# A minibinder on the helical surface of a Beggiatoa regulator

The surface covered by this binder has two characters. One side is polar and rich in arginine and lysine, while the other is a hydrophobic patch formed by helices near the end of the chain. The target is a putative transcriptional regulator with C-terminal CBS domains from Beggiatoa, and the sequence used may represent just one domain. All structures and binding changes described here are computed, not measured.

Target sequence: MHIYRLKLISMMSIQIDIGRRIRQIRKEKGLTQTDLANALGFDRSFLSKIEAGTSDVTSSTLYEIAKYLDISVASLYGEEPSPPLERETKRLSELLETLSPEEIAIIKKVMYAFADSNKFRHKTVS

Starting binder: MEKFIEILIKILKKIMRKLGRKERFIEAFSEIVQYQFEVFVDYLEDEGKTDEEIEKALIEQLKKVVEILKN

Here is the predicted structure of the unmutated complex.
Amino acid sequence: MHIYRLKLISMMSIQIDIGRRIRQIRKEKGLTQTDLANALGFDRSFLSKIEAGTSDVTSSTLYEIAKYLDISVASLYGEEPSPPLERETKRLSELLETLSPEEIAIIKKVMYAFADSNKFRHKTVS
Amino acid sequence: MEKFIEILIKILKKIMRKLGRKERFIEAFSEIVQYQFEVFVDYLEDEGKTDEEIEKALIEQLKKVVEILKN
């Protein structure tokens, strides 16, 4: 159980880290979420979920994002020298490893509650 | 808006301690919620929401977070 749990927590942390790197670089380039989403042909709420770490992002999608932002895909994964994310991300992964399955489920539920709010209610326009 | 988020996180931490949550959970949960607030603010600013509208939306999200913690 230990190794499978570590893998699940690592996947969650990786998604959050990728999202944080995308958001940081987007803001450094002076782009809004709308600017970046439009440039890539994404729905703005989809980009917001990617940045929040609540969307499973394909490798091809990450490549398109990295290409537009003029960075390597490897830097989004944190695999080469890049502006460092704050140390809190590494500590977060270690903290998550100490949590119960119930506690992890609560965290995920909260993250998805925020993702639903980013979607905004789709109005049925008449 | 960073200062308002800091205030909400302090309130959230106090609530979690009152609910008997362990400090390790409080640390992890608070960091995640803080980041979720930051992304949500970006989304709302991009829509042209005022600071007042954003603050109200963050308070509503905090209420939802607290309800999830109680269940």

The 71-residue binder lays its second helix across both sides, with support from its third. Each step makes replacements in the incumbent, the best design so far, and is judged against it.

## The hydrophobic patch and its borders

Step 1. Given F25W/D42L, predicted binding drops sharply. In the incumbent, binder F25 rests against target L99, E103 and I107, and binder D42 forms salt bridges with target R23, R26 and K27. The variant cannot be placed reliably, so its contacts are unknown. Leucine cannot pair with those positive charges, a plausible cost, although the larger ring may also contribute.

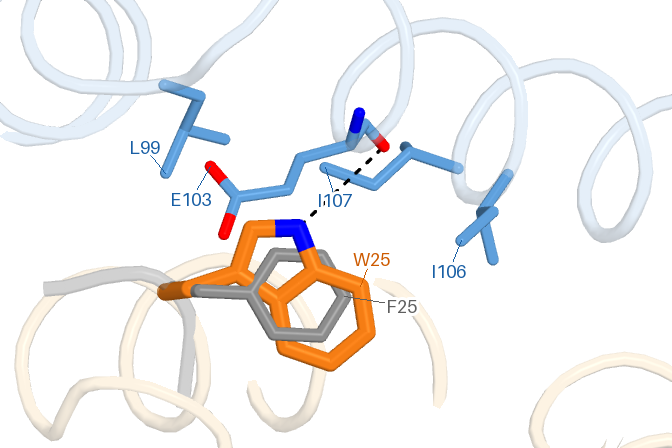
F25W beside target L99, E103, I106 and I107, with the old side chain gray, the new one orange and target residues blue. Throughout, dashed lines are the polar contacts of just the one model drawn; the description keeps to bonds found in a majority of the models.

Step 2. Following F25W/F40Y/I68F, the target is expected to be bound less well than by the incumbent. Binder W25 keeps its old neighbours, reaches target I106 and hydrogen-bonds to the backbone of target E103. Binder F68 meets target K109 and V110 as isoleucine did, but Y40 loses touch with target S117. The salt bridge from binder E27 to target R91 also goes, as does the contact of binder Y43 with target N118. Since tryptophan can be accommodated here, suspicion for step 1 shifts toward D42L.

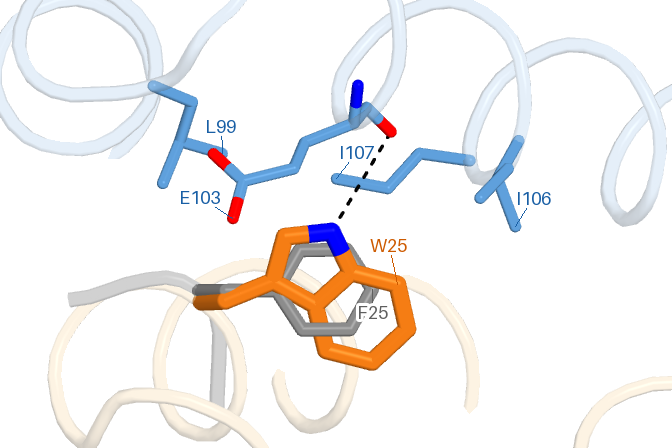
F25W among target L99, E103, I106 and I107.

Step 3. Variant F29K/Y43D behaves in the model as a severely compromised binder, with no dependable placement. Binder F29 ordinarily covers target I106, I107 and V110, while binder Y43 spreads over target R44, S45, S48, N118 and F120. Putting lysine's charge against a hydrophobic patch is probably costly, but the loss of the tyrosine ring cannot be judged separately.

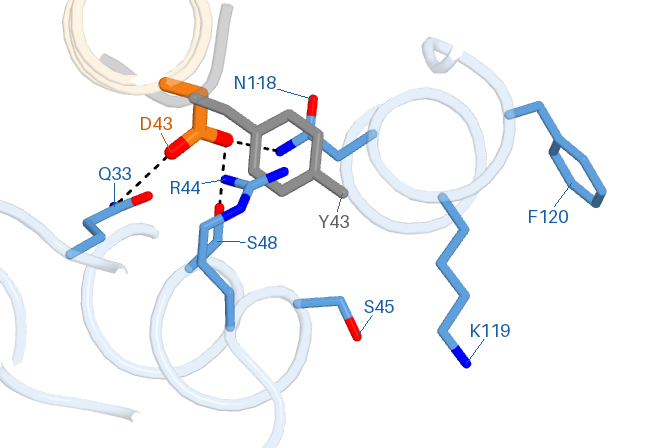
Y43D with target Q33, R44, S48, N118 and F120.

## Around target R44 and S117

Step 4. With E47D/K63N, predicted binding rises. Binder D47 preserves the salt bridge to target R44 while giving up glutamate's additional side-chain packing there. Binder position 63, in the third helix, has no persistent target contact in either form. A shorter acid may hold the charge pair with less flexibility, but the contacts do not really explain the gain. Both replacements are carried forward.

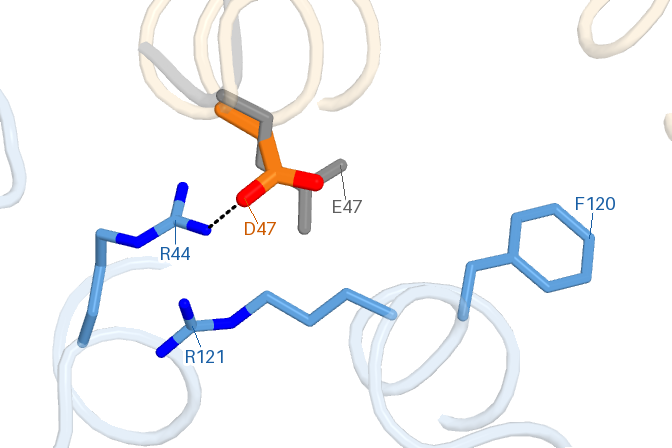
E47D near target R44, F120 and R121.

Step 5. After F40K/E60D, the model expects the target to be bound better than by the incumbent. Binder F40 simply lay against target S117, whereas K40 hydrogen-bonds to that serine and leans on target F114. Lysine seems suited to this boundary, offering a hydrocarbon stem to the ring and an amino group to the hydroxyl. Binder position 60 makes no lasting target contact before or after, though an indirect contribution remains possible. This variant becomes the incumbent.

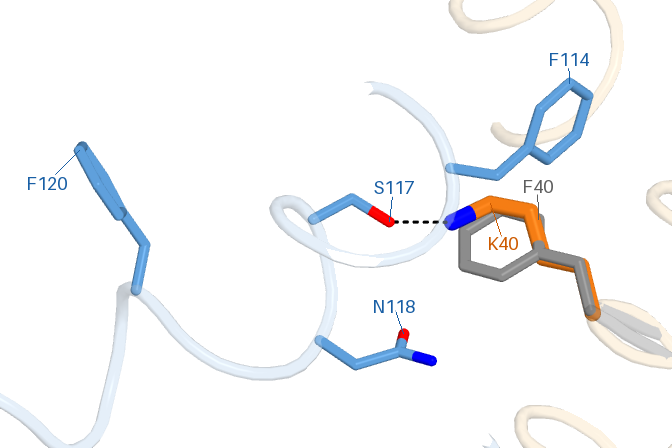
F40K beside target F114, S117, N118 and F120.

Step 6. Variant R21K/Y43F/I68A is predicted to be a weaker binder. Binder loop residue 21 loses a marginal contact with target I106. Binder F43 retains the backbone hydrogen bond to target R44 and most of tyrosine's neighbours, except target S45. In the third helix, A68 only grazes target V110, where isoleucine covered both it and K109. That lost hydrophobic cover is a reasonable suspect.

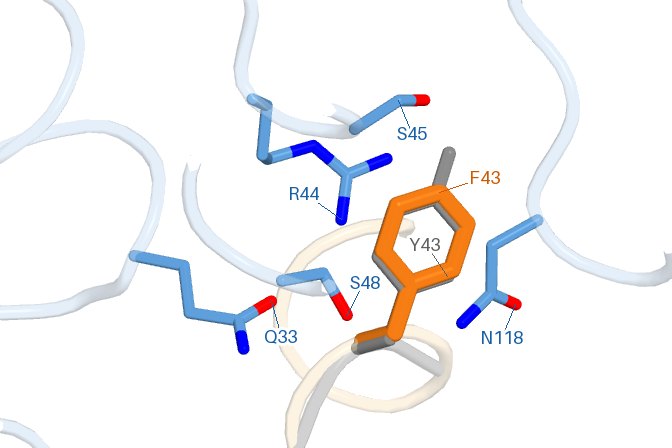
Y43F with target R44, S45, S48 and N118.

Step 7. Given E38D/Y43F, computed binding stays about level, and the incumbent stands. Binder F43 behaves as before, while the shortened D38 scarcely reaches target R23 and loses glutamate's salt bridge. Unless the effects cancel, neither that bridge nor the tyrosine hydroxyl is essential. This points toward I68A or R21K as the cause of the preceding decline.

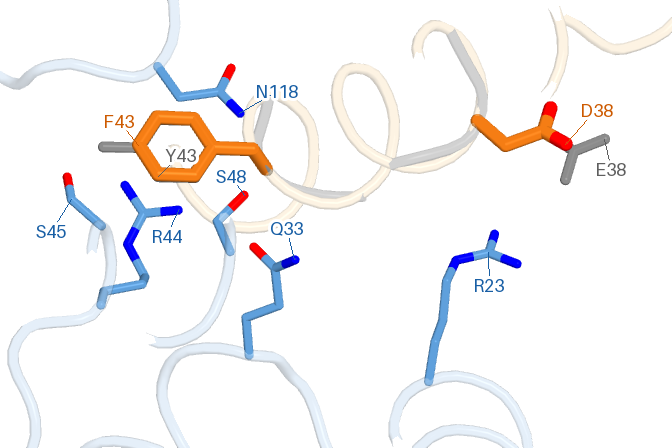
Y43F and E38D with target R23, R44, S48 and N118.

Step 8. Following E31N/V39M/Y43H, the target is expected to be bound far less well. Binder N31, replacing a glutamate with only glancing contacts, hydrogen-bonds to target R20 and touches L92. Binder M39 extends beyond valine's partner, target A52, to R23 and E51. Binder H43 hydrogen-bonds to target Q33 and R44 but leaves S45, S48 and N118, and binder K40 loses its bond to target S117. Methionine may crowd a site that fits valine; in any case, new contacts need not mean a better interface.

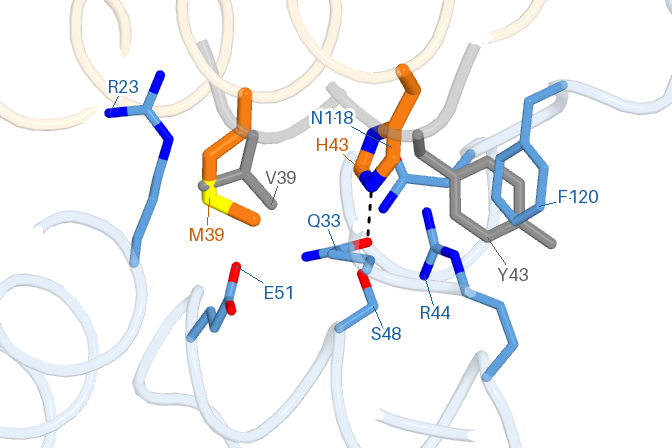
Y43H and V39M with target R23, Q33, R44, S48 and E51.

Step 9. Variant R24T/D46Y behaves computationally as a much poorer binder, and its position on the target is uncertain. The replacements strike opposite ends of the second helix. Binder R24 had hydrogen-bonded to the backbone of target T98, while binder D46 bonded to the side chain and backbone of target T34 and paired with R44. A bulky, neutral tyrosine is unlikely to reproduce that compact network, though R24T may share the blame.

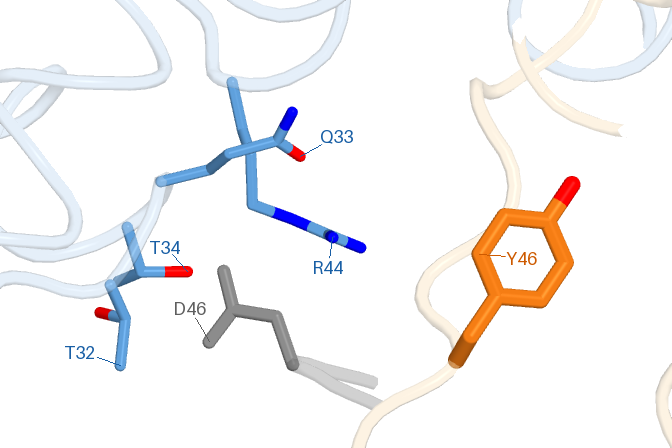
D46Y, laid onto the incumbent's pose, near target T32, Q33, T34 and R44.

## Opposite target R20, R23 and L95

Step 10. With E27M/D42R, predicted binding falls steeply, and no trustworthy arrangement of the complex emerges. Binder E27 had rested on target L95, a contact that methionine could in principle make. Binder R42, however, brings a positive charge to the site bordered by target R23, R26 and K27. Repulsion in place of attraction is the likelier explanation.

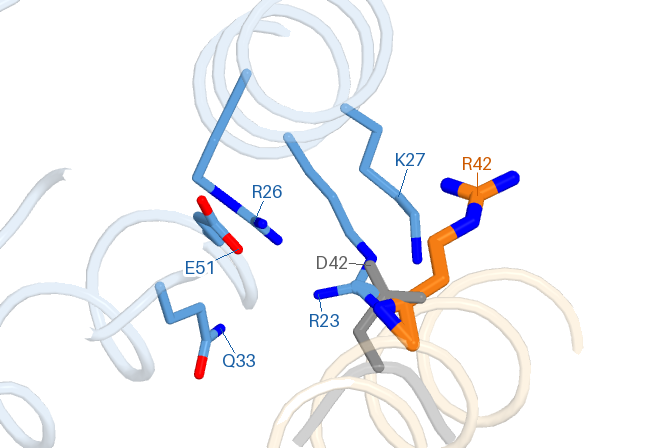
D42R with target R23, R26, K27 and E51.

Step 11. After F25P/Y35F/E38R, the model has the target bound much worse than by the incumbent. Binder P25 loses target I107, and proline may also disturb the helix. Binder F35 stays against target R20 and R23 but lacks the hydroxyl that bonded to the backbones of target R20 and E51. Binder R38 forfeits the salt bridge to target R23. Binder E27, F29 and I32 also lose contact with target L95, V110 and L92, respectively, so despite small gains elsewhere the damage appears widespread.

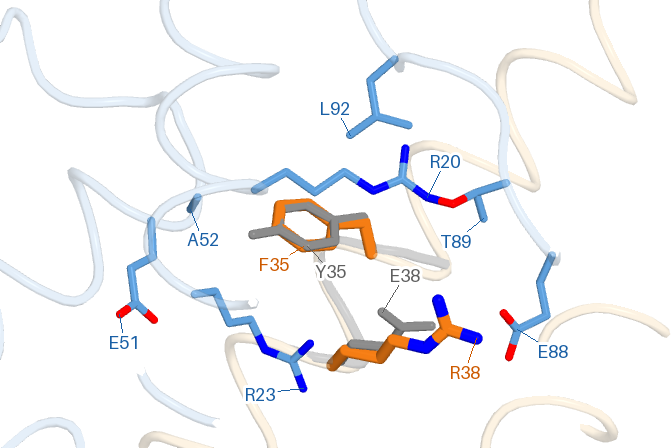
Y35F and E38R near target R20, R23, E51 and A52.

Step 12. Variant A28T/D42Q is modelled as a greatly weakened binder. Binder T28 touches target L99 instead of alanine's partner L95, which binder E27 also loses. Binder Q42 hydrogen-bonds to target R23 and touches Q33, but the salt bridges are gone. Leucine, arginine and glutamine at this position all accompany large predicted losses. Each comes with another replacement, yet together they suggest that the negative charge matters, despite the nearby target E51.

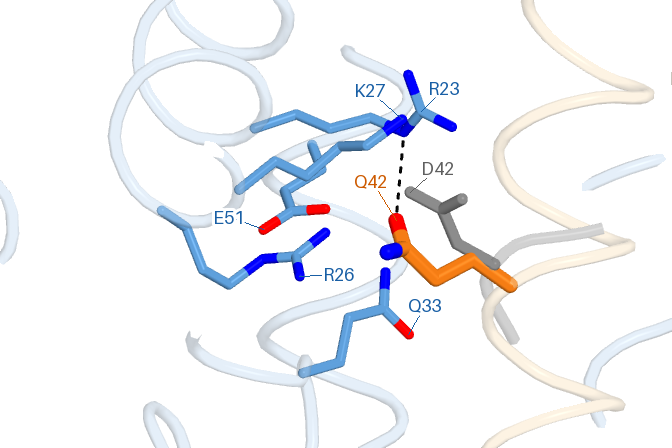
D42Q among target R23, R26, K27, Q33 and E51.

Step 13. Given E27V/E31D, predicted binding is essentially unchanged, so neither replacement is kept. Binder V27 only brushes target L95, where glutamate sat more closely. Binder D31 exchanges faint contacts with target E88, L92 and L95 for a salt bridge to R20. Either a gain offsets a loss or both positions are fairly permissive.

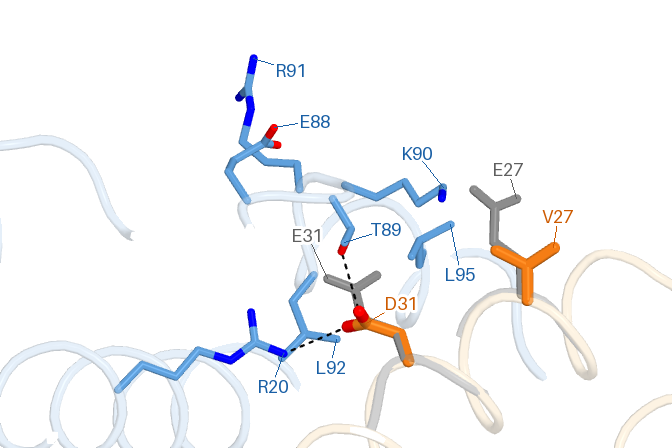
E31D and E27V with target R20, E88, R91, L92 and L95.

## Target F114 and the flanking contacts

Step 14. Following R24N/F37L/Y43G, the target is expected to be bound more weakly. Binder N24 still hydrogen-bonds to target T98, and binder L37 still meets target F114, although binder K40 no longer does. Binder G43 gives up tyrosine's broad contact and merely skims target Q33 and R44. The missing side chain, glycine's poor helix propensity and thinner cover of target F114 could each contribute.

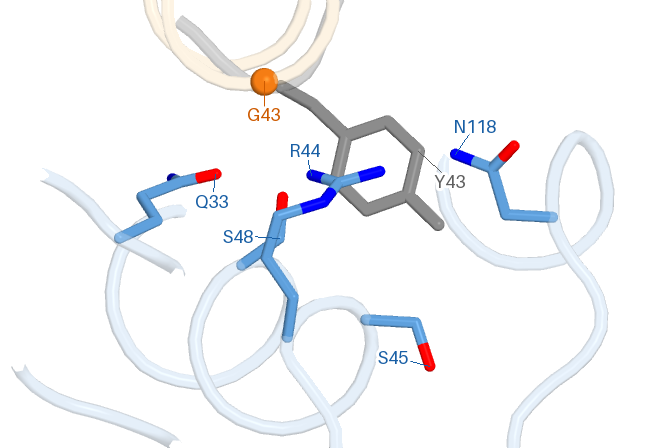
Y43G near target Q33, R44, S45, S48 and N118.

Step 15. Variant A28F/F29D/F37W is predicted to be a far poorer binder and adopts a different pose. In the incumbent, these binder positions meet target L95, the I107 and V110 pair, and F114, respectively. None of the new residues keeps a stable target contact. Added bulk and a charge facing hydrophobic residues probably spoil the fit, echoing the lysine at binder position 29 in step 3.

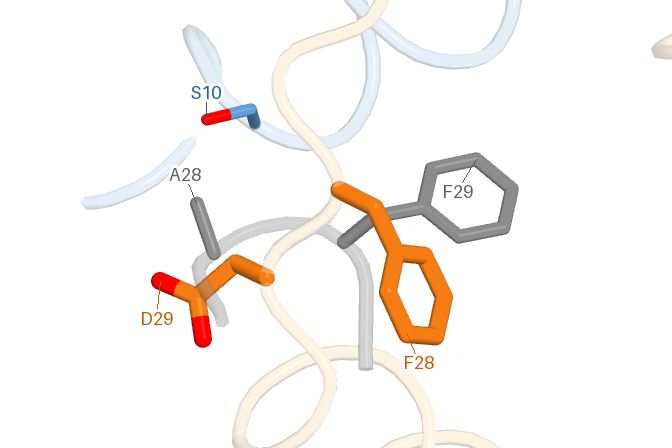
F29D and A28F near target S10, with the incumbent laid onto the variant's pose.

Step 16. With F25L/Q36N, computed binding declines steeply. Binder L25 keeps all of phenylalanine's partners. Binder N36, one methylene shorter than glutamine, still touches target F114 but loses M111 and the hydrogen bond to the backbone of target A52. Binder K40 also slips off target F114. Glutamine's reach seems important because it links the two sides of the surface, although the smaller residue at 25 may cost something too.

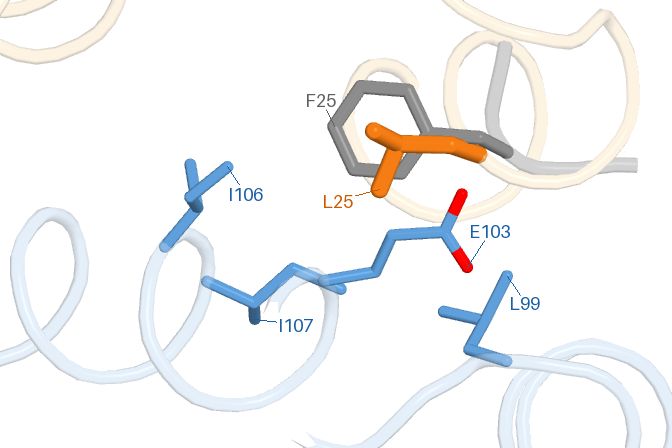
F25L against target L99, E103, I106 and I107.

Step 17. After Y35R/Q61D, the target is predicted to be bound far worse than by the incumbent. Binder R35 gains a salt bridge to target D17 and touches I16, but it loses tyrosine's backbone hydrogen bonds and sits close to the like charge of target R20. Binder D61 touches target F114 as glutamine did, while binder K40 and Y43 lose target F114 and N118, respectively. As in step 11, removing the tyrosine's bonds accompanies a large decline, which suggests an anchoring role.

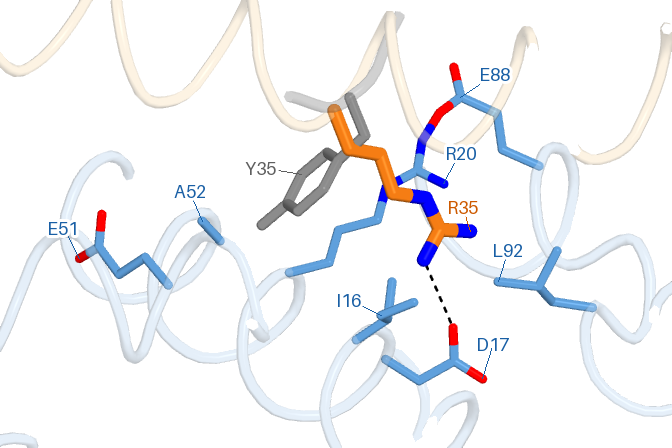
Y35R with target I16, D17, R20, E51 and A52.

Step 18. Variant I9V/Y43T/K49L behaves in the model as an improved binder. Binder T43 trades tyrosine's broad contact for hydrogen bonds to target Q33 and S48, and binder D46 gains one to target T32, although binder F29 loses target I107. Binder positions 9, in the first helix, and 49, in a loop, have no sustained target contact before or after. A small hydroxyl-bearing residue plausibly suits this polar edge, but the other replacements could help through the fold. All three are kept.

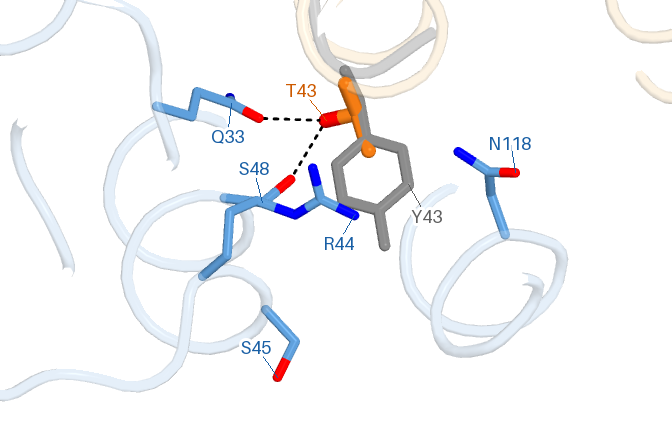
Y43T with target Q33, R44, S45, S48 and N118.

## What the target surface favors

The best design overall combines E47D/K63N, F40K/E60D and I9V/Y43T/K49L. Its interface is modelled with confidence, and it is predicted to bind far better than the starting design.

Final binder: MEKFIEILVKILKKIMRKLGRKERFIEAFSEIVQYQFEVKVDTLEDDGLTDEEIEKALIDQLNKVVEILKN

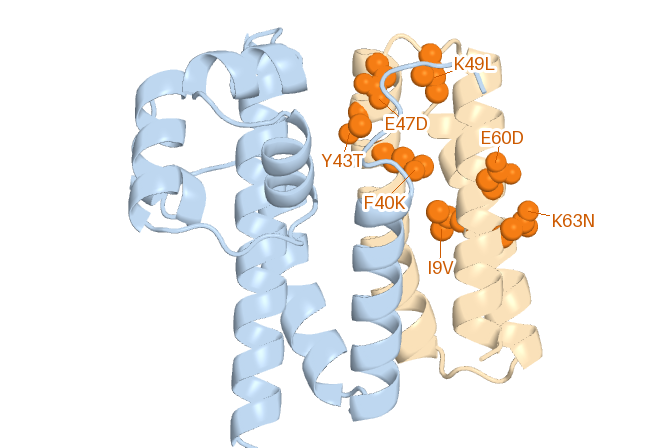
The whole final complex, with the target pale blue, the binder pale orange and side chains that differ from the start as orange spheres.

Because replacements always come in groups, preferences at single positions remain inferences. On the hydrophobic side, the predictions favor keeping binder F25, F29, I32, V33, F37, V65 and I68 over the patch that includes target L92, L99, I107, V110, M111 and F114, with a small A28 against target L95. In the middle, they favor binder Y35 and Q36 for their hydrogen bonds to the target backbone, a compact V39, and K40 lying along target F114 to reach S117.

On the polar side, they favor acids: binder D42 facing target R23, R26 and K27, and binder D46 and D47 by target T34 and R44. Binder position 43 needs no ring, and does best in a design where threonine bonds to target Q33 and S48. Binder positions 27, 31 and 38 appear to allow some variation. The changes to avoid, by these predictions, are removing the negative charge at binder 42, placing a charge at 29, adding bulk at 28 or 46, and giving up the backbone hydrogen bonds made by 35 and 36.